Interviewer: A glutamine at the end of a helix sits in the middle of this site, ringed by leucines and charged side chains. It belongs to a sigma factor-like helix-turn-helix DNA-binding protein from Streptomyces.

The target's sequence is MCWRQATPLDAPGENPIGEEDRQLLILLVSGLKDEAIARQLGWSVRTMRRRMSRLLESLGAANRFQAGVIAARSGWL

The starting binder, a nanobody, is QVQLQESGGGLVQPGGSLRLSCAASGSDSSTHNTGWYRQPPGKQREWVATIFSDGSTRYADSVKGRFAISRDNAKNTVYLQMNDLKPEDTAVYYCNAVENREESWGQGTQVTVSS

How do they meet?

Designer: That glutamine, the target's Gln40, touches the binder's Tyr37, Thr50, Asn96 and Val98, numbering sequentially along each chain. Every structure and binding change here is a computed prediction, not an observation.

Interviewer: Suppose the starting design acquires tyrosine in place of Phe52, in CDR2. Which way would binding move?

Designer: Sharply downward, by prediction. Phe52 rests against the target's Gln23, Leu27 and Leu41. Tyrosine hydrogen-bonds to the target's Gln40 backbone but leaves both leucines, and the binder's Thr50 loses its bond to that backbone. The hydroxyl seems to draw the ring off a greasy patch.

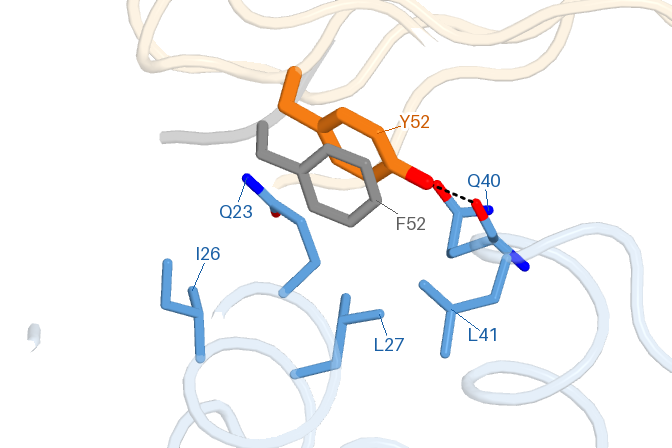
Tyrosine in place of Phe52 near the target's Gln23, Leu27, Gln40 and Leu41, with the old side chain gray, the new one orange and target residues blue. Here and below, any dashes link polar atoms that lie close in one sampled model; the description keeps to bonds found in a majority of the models.

Interviewer: Does tyrosine in place of Arg58, also in CDR2, enhance affinity?

Designer: No, predicted affinity is greatly diminished. Arg58 forms a salt bridge with the target's Glu20, hydrogen-bonds to its Leu41 backbone and lies against Leu41 and Trp43. The variant has no reliable pose, plausibly because tyrosine cannot supply the positive charge.

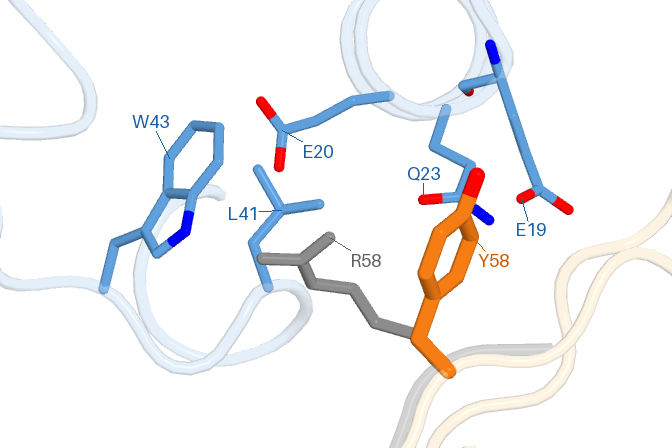
Tyrosine in place of Arg58, laid onto the earlier pose near the target's Glu20, Leu41 and Trp43.

Interviewer: True or false: threonine in place of Arg58, with aspartate in place of Val98, would cost binding.

Designer: True, much of the predicted binding is lost, and the placement becomes uncertain. Threonine is short and uncharged, while aspartate puts a charge where CDR3's Val98 touches the target's Leu32 and Gln40. Either could be responsible.

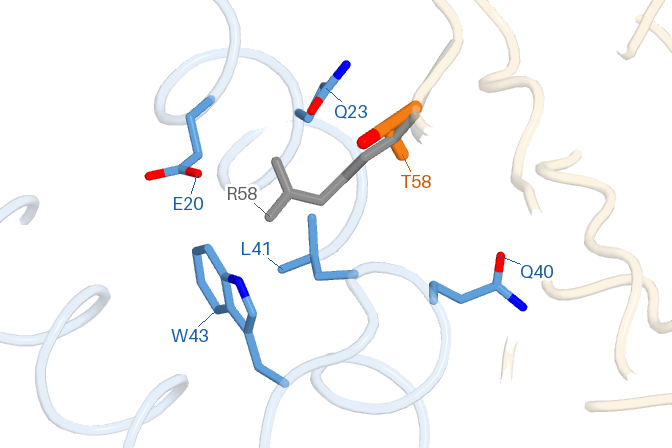
Threonine in place of Arg58, overlaid on the earlier pose beside the target's Glu20, Leu41 and Trp43.

Interviewer: With methionine in place of Phe52 and phenylalanine in place of Arg58, where would binding go?

Designer: Far downward, most likely. No convincing complex emerges. The pair trades a rigid ring for a flexible chain and removes the charge facing the target's Glu20, and those effects cannot be separated.

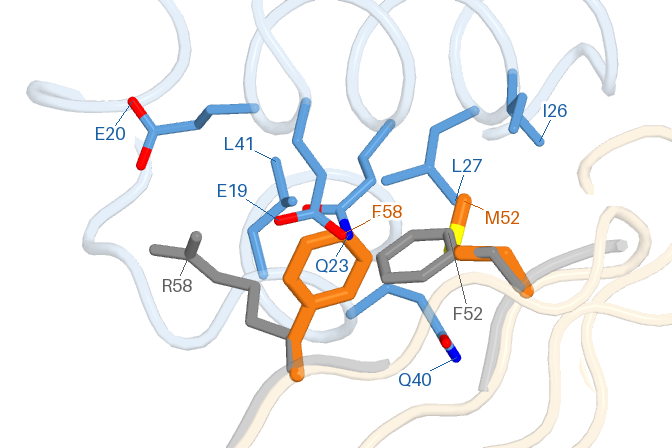
Methionine in place of Phe52 and phenylalanine in place of Arg58, laid onto the earlier pose near the target's Glu20, Leu27 and Leu41.

Interviewer: Does glycine in place of Asn33, in CDR1, improve affinity?

Designer: No, predicted affinity is comparable. Asn33 leans on the target's Leu27, whereas glycine only grazes Gln40. The binder's His32 gains contact with the target's Ser30, perhaps compensating. The starting design remains the running best.

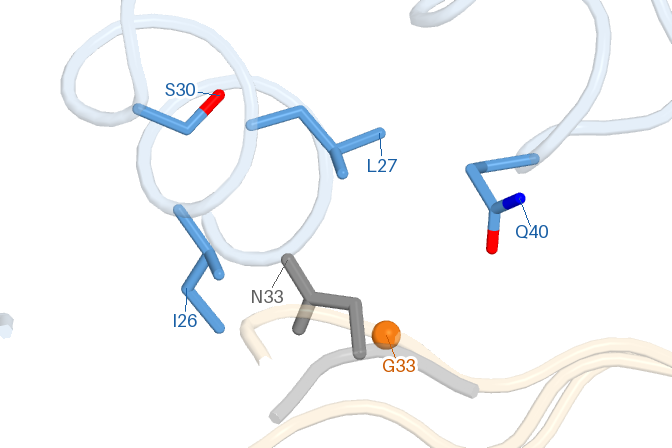
Glycine in place of Asn33, with the target's Leu27, Ser30 and Gln40.

Interviewer: True or false: valine in place of Asp54, plus phenylalanine in place of Glu103, would weaken binding.

Designer: True, the predicted loss is large, with no dependable pose. In CDR2, Asp54 pairs with the target's Arg22 and touches Ile26. In CDR3, Glu103 pairs with the target's Arg39 and touches Ala36. Hydrophobic replacements cannot form those salt bridges, though which swap matters more is unclear.

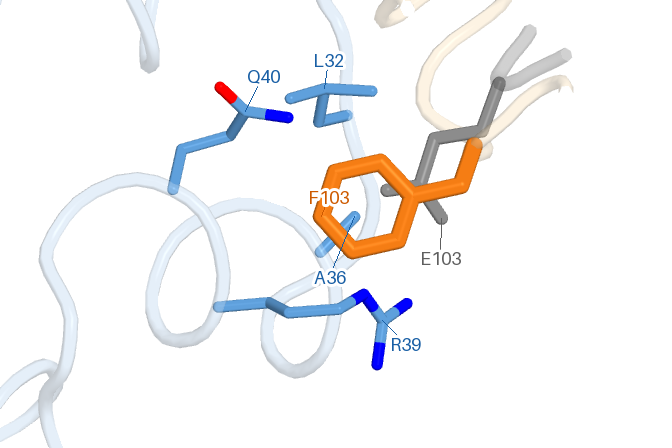
Phenylalanine in place of Glu103, overlaid on the earlier pose near the target's Ala36 and Arg39.

Interviewer: If the running best takes serine in place of Thr50, in CDR2, which way does binding move?

Designer: Upward, by prediction. Threonine hydrogen-bonds to the target's Gln40 backbone and presses against that residue. Serine keeps the bond without the packing, so the hydroxyl appears to be the useful part, and the methyl may crowd it. Ser50 is carried forward.

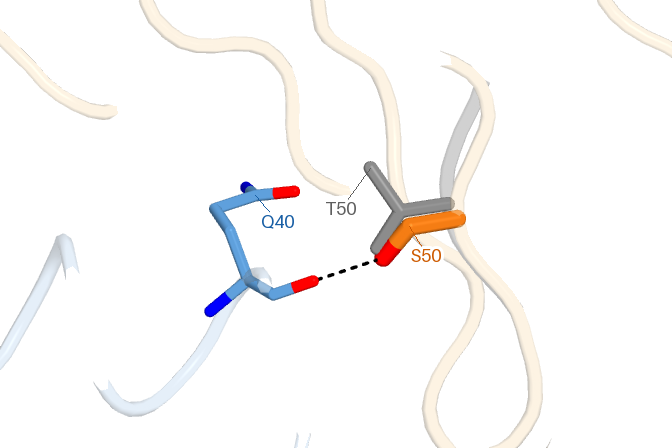
Serine in place of Thr50, beside the target's Gln40.

Interviewer: Does glycine in place of Arg58 enhance affinity over this new running best?

Designer: No, computed affinity falls steeply. Here arginine lies along the target's Glu20, Gln23, Leu41 and Trp43, keeping its salt bridge and hydrogen bond. Glycine has no side chain to offer, which probably explains why no settled pose appears.

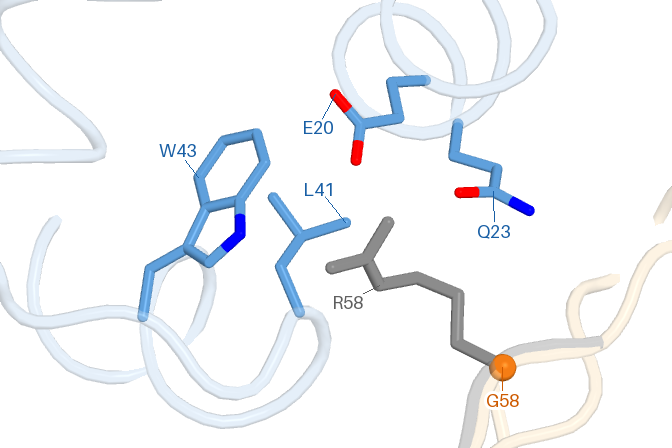
Glycine in place of Arg58, laid onto the earlier pose near the target's Glu20, Gln23, Leu41 and Trp43.

Interviewer: True or false: threonine back in place of Ser50, with serine in place of Asp54, would cost binding.

Designer: True, predicted binding drops a long way. Threonine again presses on the target's Gln40, undoing the earlier swap. Ser54 loses the salt bridge and only brushes the target's Arg22 and Ile26, so both swaps may contribute. A new hydrogen bond from the binder's Ser56 to the target's Glu19 does not rescue the variant.

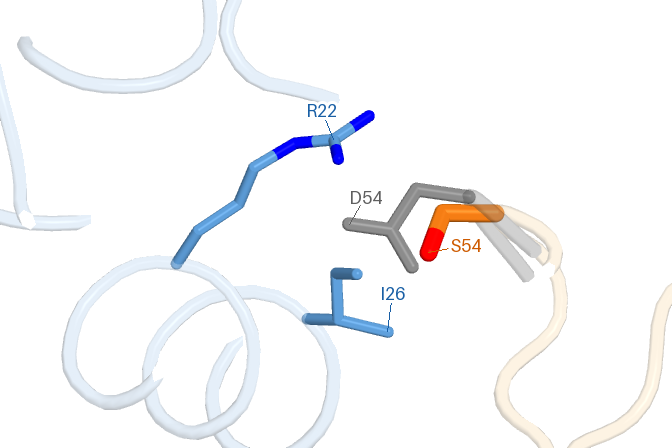
Serine in place of Asp54, with the target's Arg22 and Ile26.

Interviewer: Given isoleucine in place of Ser53 and phenylalanine in place of Asp54, where would binding head?

Designer: Steeply downward, most likely. Ser53 only skims the target's Ile26, while Asp54 meets both Ile26 and Arg22. The variant cannot be placed with confidence. These bulky side chains may overfill this edge of CDR2, but neither can be singled out.

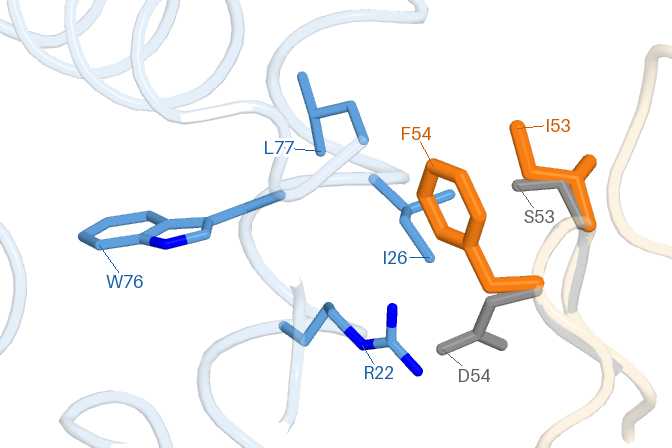
Isoleucine in place of Ser53 and phenylalanine in place of Asp54, overlaid on the earlier pose near the target's Arg22, Ile26, Trp76 and Leu77.

Interviewer: Does asparagine in place of Ser56, in CDR2, raise affinity?

Designer: No, modelled affinity is much diminished, and the pose is unreliable. Ser56 tucks against the target's Glu19 and hydrogen-bonds to Gln23. Asparagine can hydrogen-bond too, so its greater size or different geometry is the likelier problem.

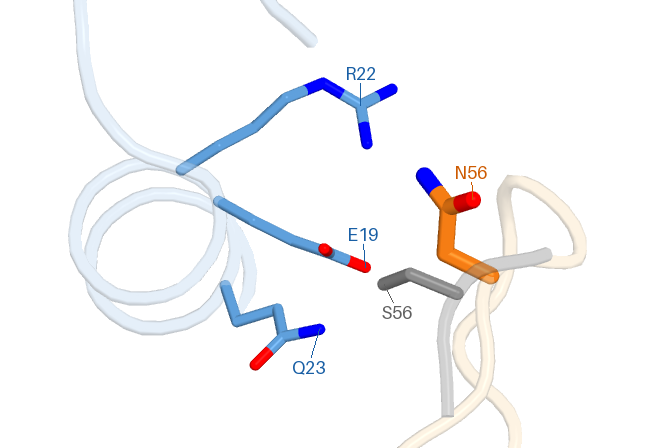
Asparagine in place of Ser56, with the target's Glu19, Arg22 and Gln23.

Interviewer: True or false: lysine in place of Asn33, with alanine in place of Glu103, would cost binding.

Designer: True, a large loss is predicted, with no trustworthy pose. Lysine puts a long, charged chain where asparagine touches the target's Leu27, and alanine gives up the salt bridge to its Arg39. Either could do the damage.

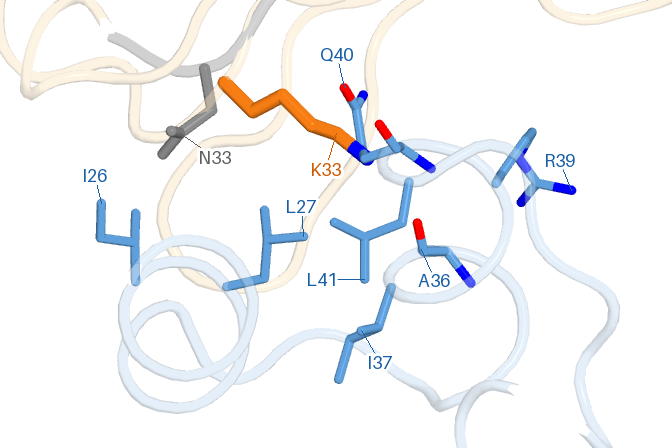
Lysine in place of Asn33, laid onto the earlier pose near the target's Leu27, Gln40 and Leu41.

Interviewer: If the running best acquires serine in place of Thr34 and isoleucine in place of Val98, which way would binding move?

Designer: Upward, most likely. In CDR1, position 34 hardly touches the target's Gln40 before or after. Isoleucine meets the target's Leu32 and Gln40 as valine does, perhaps more snugly, while the binder's Arg101 loses a backbone hydrogen bond to the target's Ser30. The contacts don't explain the gain or assign credit. Both swaps are carried forward.

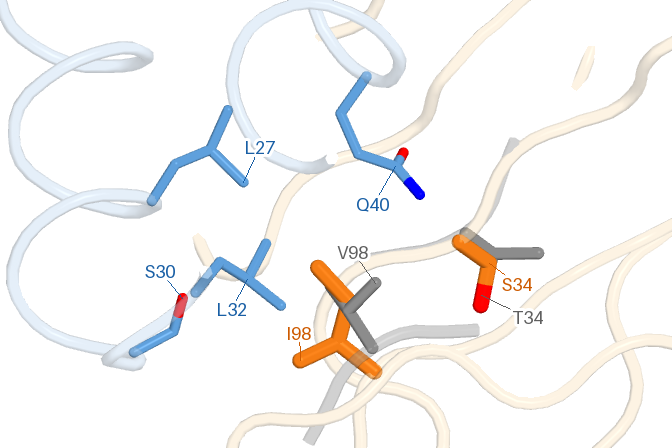
Isoleucine in place of Val98 and serine in place of Thr34, with the target's Leu27, Ser30, Leu32 and Gln40.

Interviewer: Does the variant with asparagine in place of Asp54 and lysine in place of Arg58 show enhanced affinity?

Designer: Yes, predicted affinity is enhanced. Asn54 stays against the target's Ile26 but leaves Arg22, so that salt bridge is dispensable here. Lys58 drops contact with the target's Gln23 and Trp43, yet keeps the Glu20 salt bridge and the bond to the Leu41 backbone.

New hydrogen bonds also join the binder's Asn33 to the target's Ser30, framework Trp47 to the target's Gln40 backbone, and the binder's Thr57 backbone to the target's Gln23. The interface may be settling more favorably, though neither swap alone can claim that. Both join the running best.

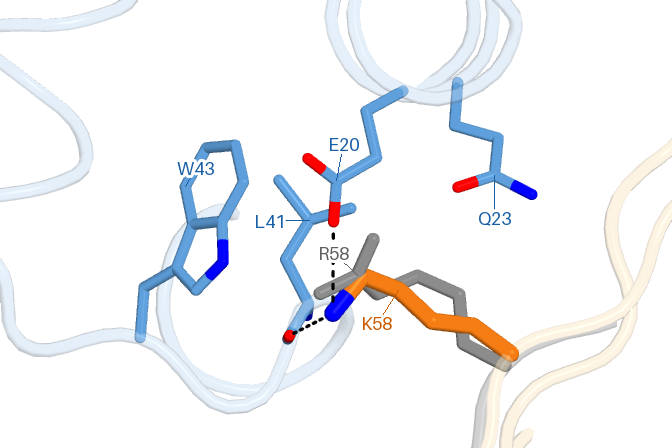
Lysine in place of Arg58, with the target's Glu20, Gln23, Leu41 and Trp43.

Interviewer: True or false: histidine in place of Lys58 would cost binding.

Designer: True, the computed loss is large, and no firm pose results. Histidine is shorter and mostly uncharged at neutral pH, so it probably cannot span the target's Glu20 and Leu41 backbone as lysine and arginine do.

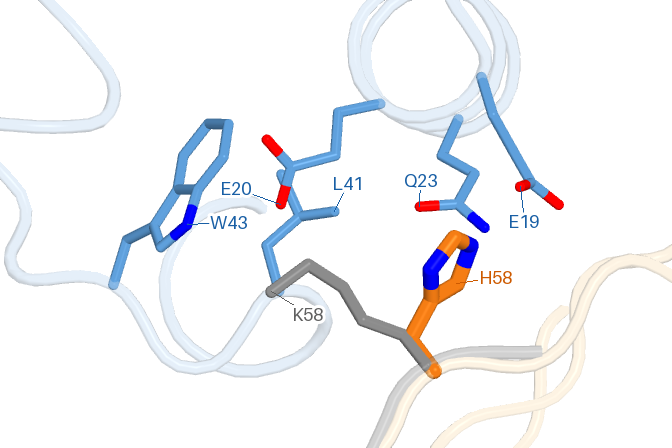
Histidine in place of Lys58, overlaid on the earlier pose near the target's Glu20, Leu41 and Trp43.

Interviewer: With valine in place of Ser53 and leucine in place of Thr57, where would binding go?

Designer: Probably nowhere; the prediction stays about flat. Position 53 still only grazes the target's Ile26. Position 57 bonds to the target's Gln23 through its backbone, which leucine does equally well. The binder's Phe52 gains contact with Ile26 without clear benefit, and neither swap is kept.

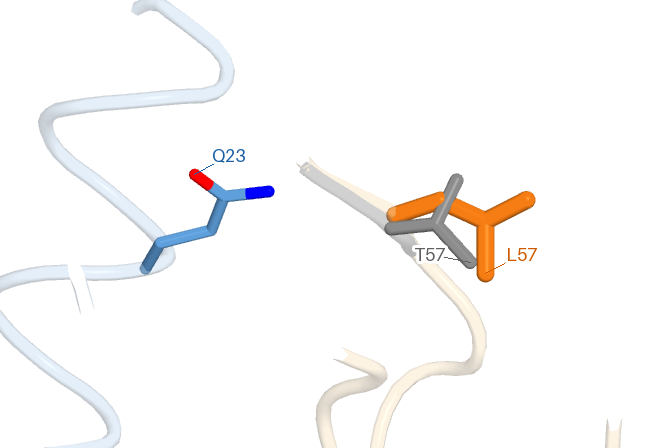
Leucine in place of Thr57, beside the target's Gln23.

Interviewer: Which design comes out best overall?

Designer: The one carrying Ser34, Ser50, Asn54, Lys58 and Ile98. It is predicted to bind far better than the starting design, with a confidently modelled interface.

Its sequence is QVQLQESGGGLVQPGGSLRLSCAASGSDSSTHNSGWYRQPPGKQREWVASIFSNGSTKYADSVKGRFAISRDNAKNTVYLQMNDLKPEDTAVYYCNAIENREESWGQGTQVTVSS

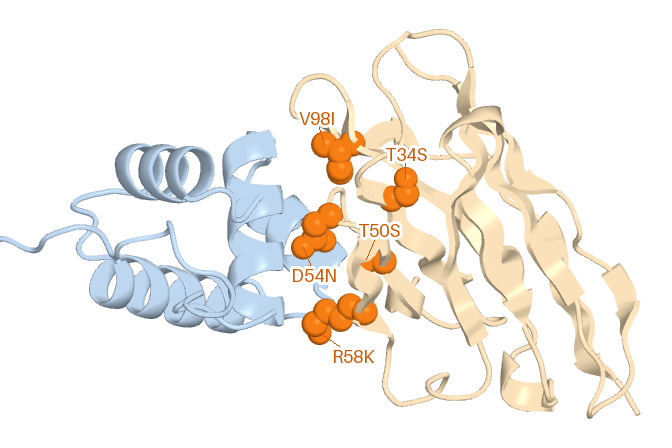
The whole final complex, with the target pale blue, the binder pale orange and side chains that differ from the start as orange spheres.

Interviewer: What does this target want from a binder?

Designer: The predictions favor a long, positive side chain at binder position 58, lysine or arginine, reaching the target's Glu20 and Leu41 backbone. They favor phenylalanine at 52 against the target's Leu27 and Leu41, and small serines at 50 and 56, bonding to its Gln40 backbone and Gln23.

The best design also has asparagine at 54 against the target's Ile26, isoleucine at 98 against its Leu32, and glutamate at 103 paired with its Arg39, though those positions change only alongside others. The binder's Tyr37, Trp47, Asn96 and Trp105 contact the target's stretch from Arg39 to Gly42 and go untested. Positions 53 and 57 look more tolerant, and 33 accepts glycine.

The predictions argue against losing the charge at 58, adding a hydroxyl to the ring at 52 or enlarging 56 to asparagine. Less certainly, they discourage hydrophobic residues at 54 and 103, and charges at 33 and 98. What they favor are conservative swaps that adjust the fit while preserving the bonds to the target's Glu20 and to its backbone around Gln40.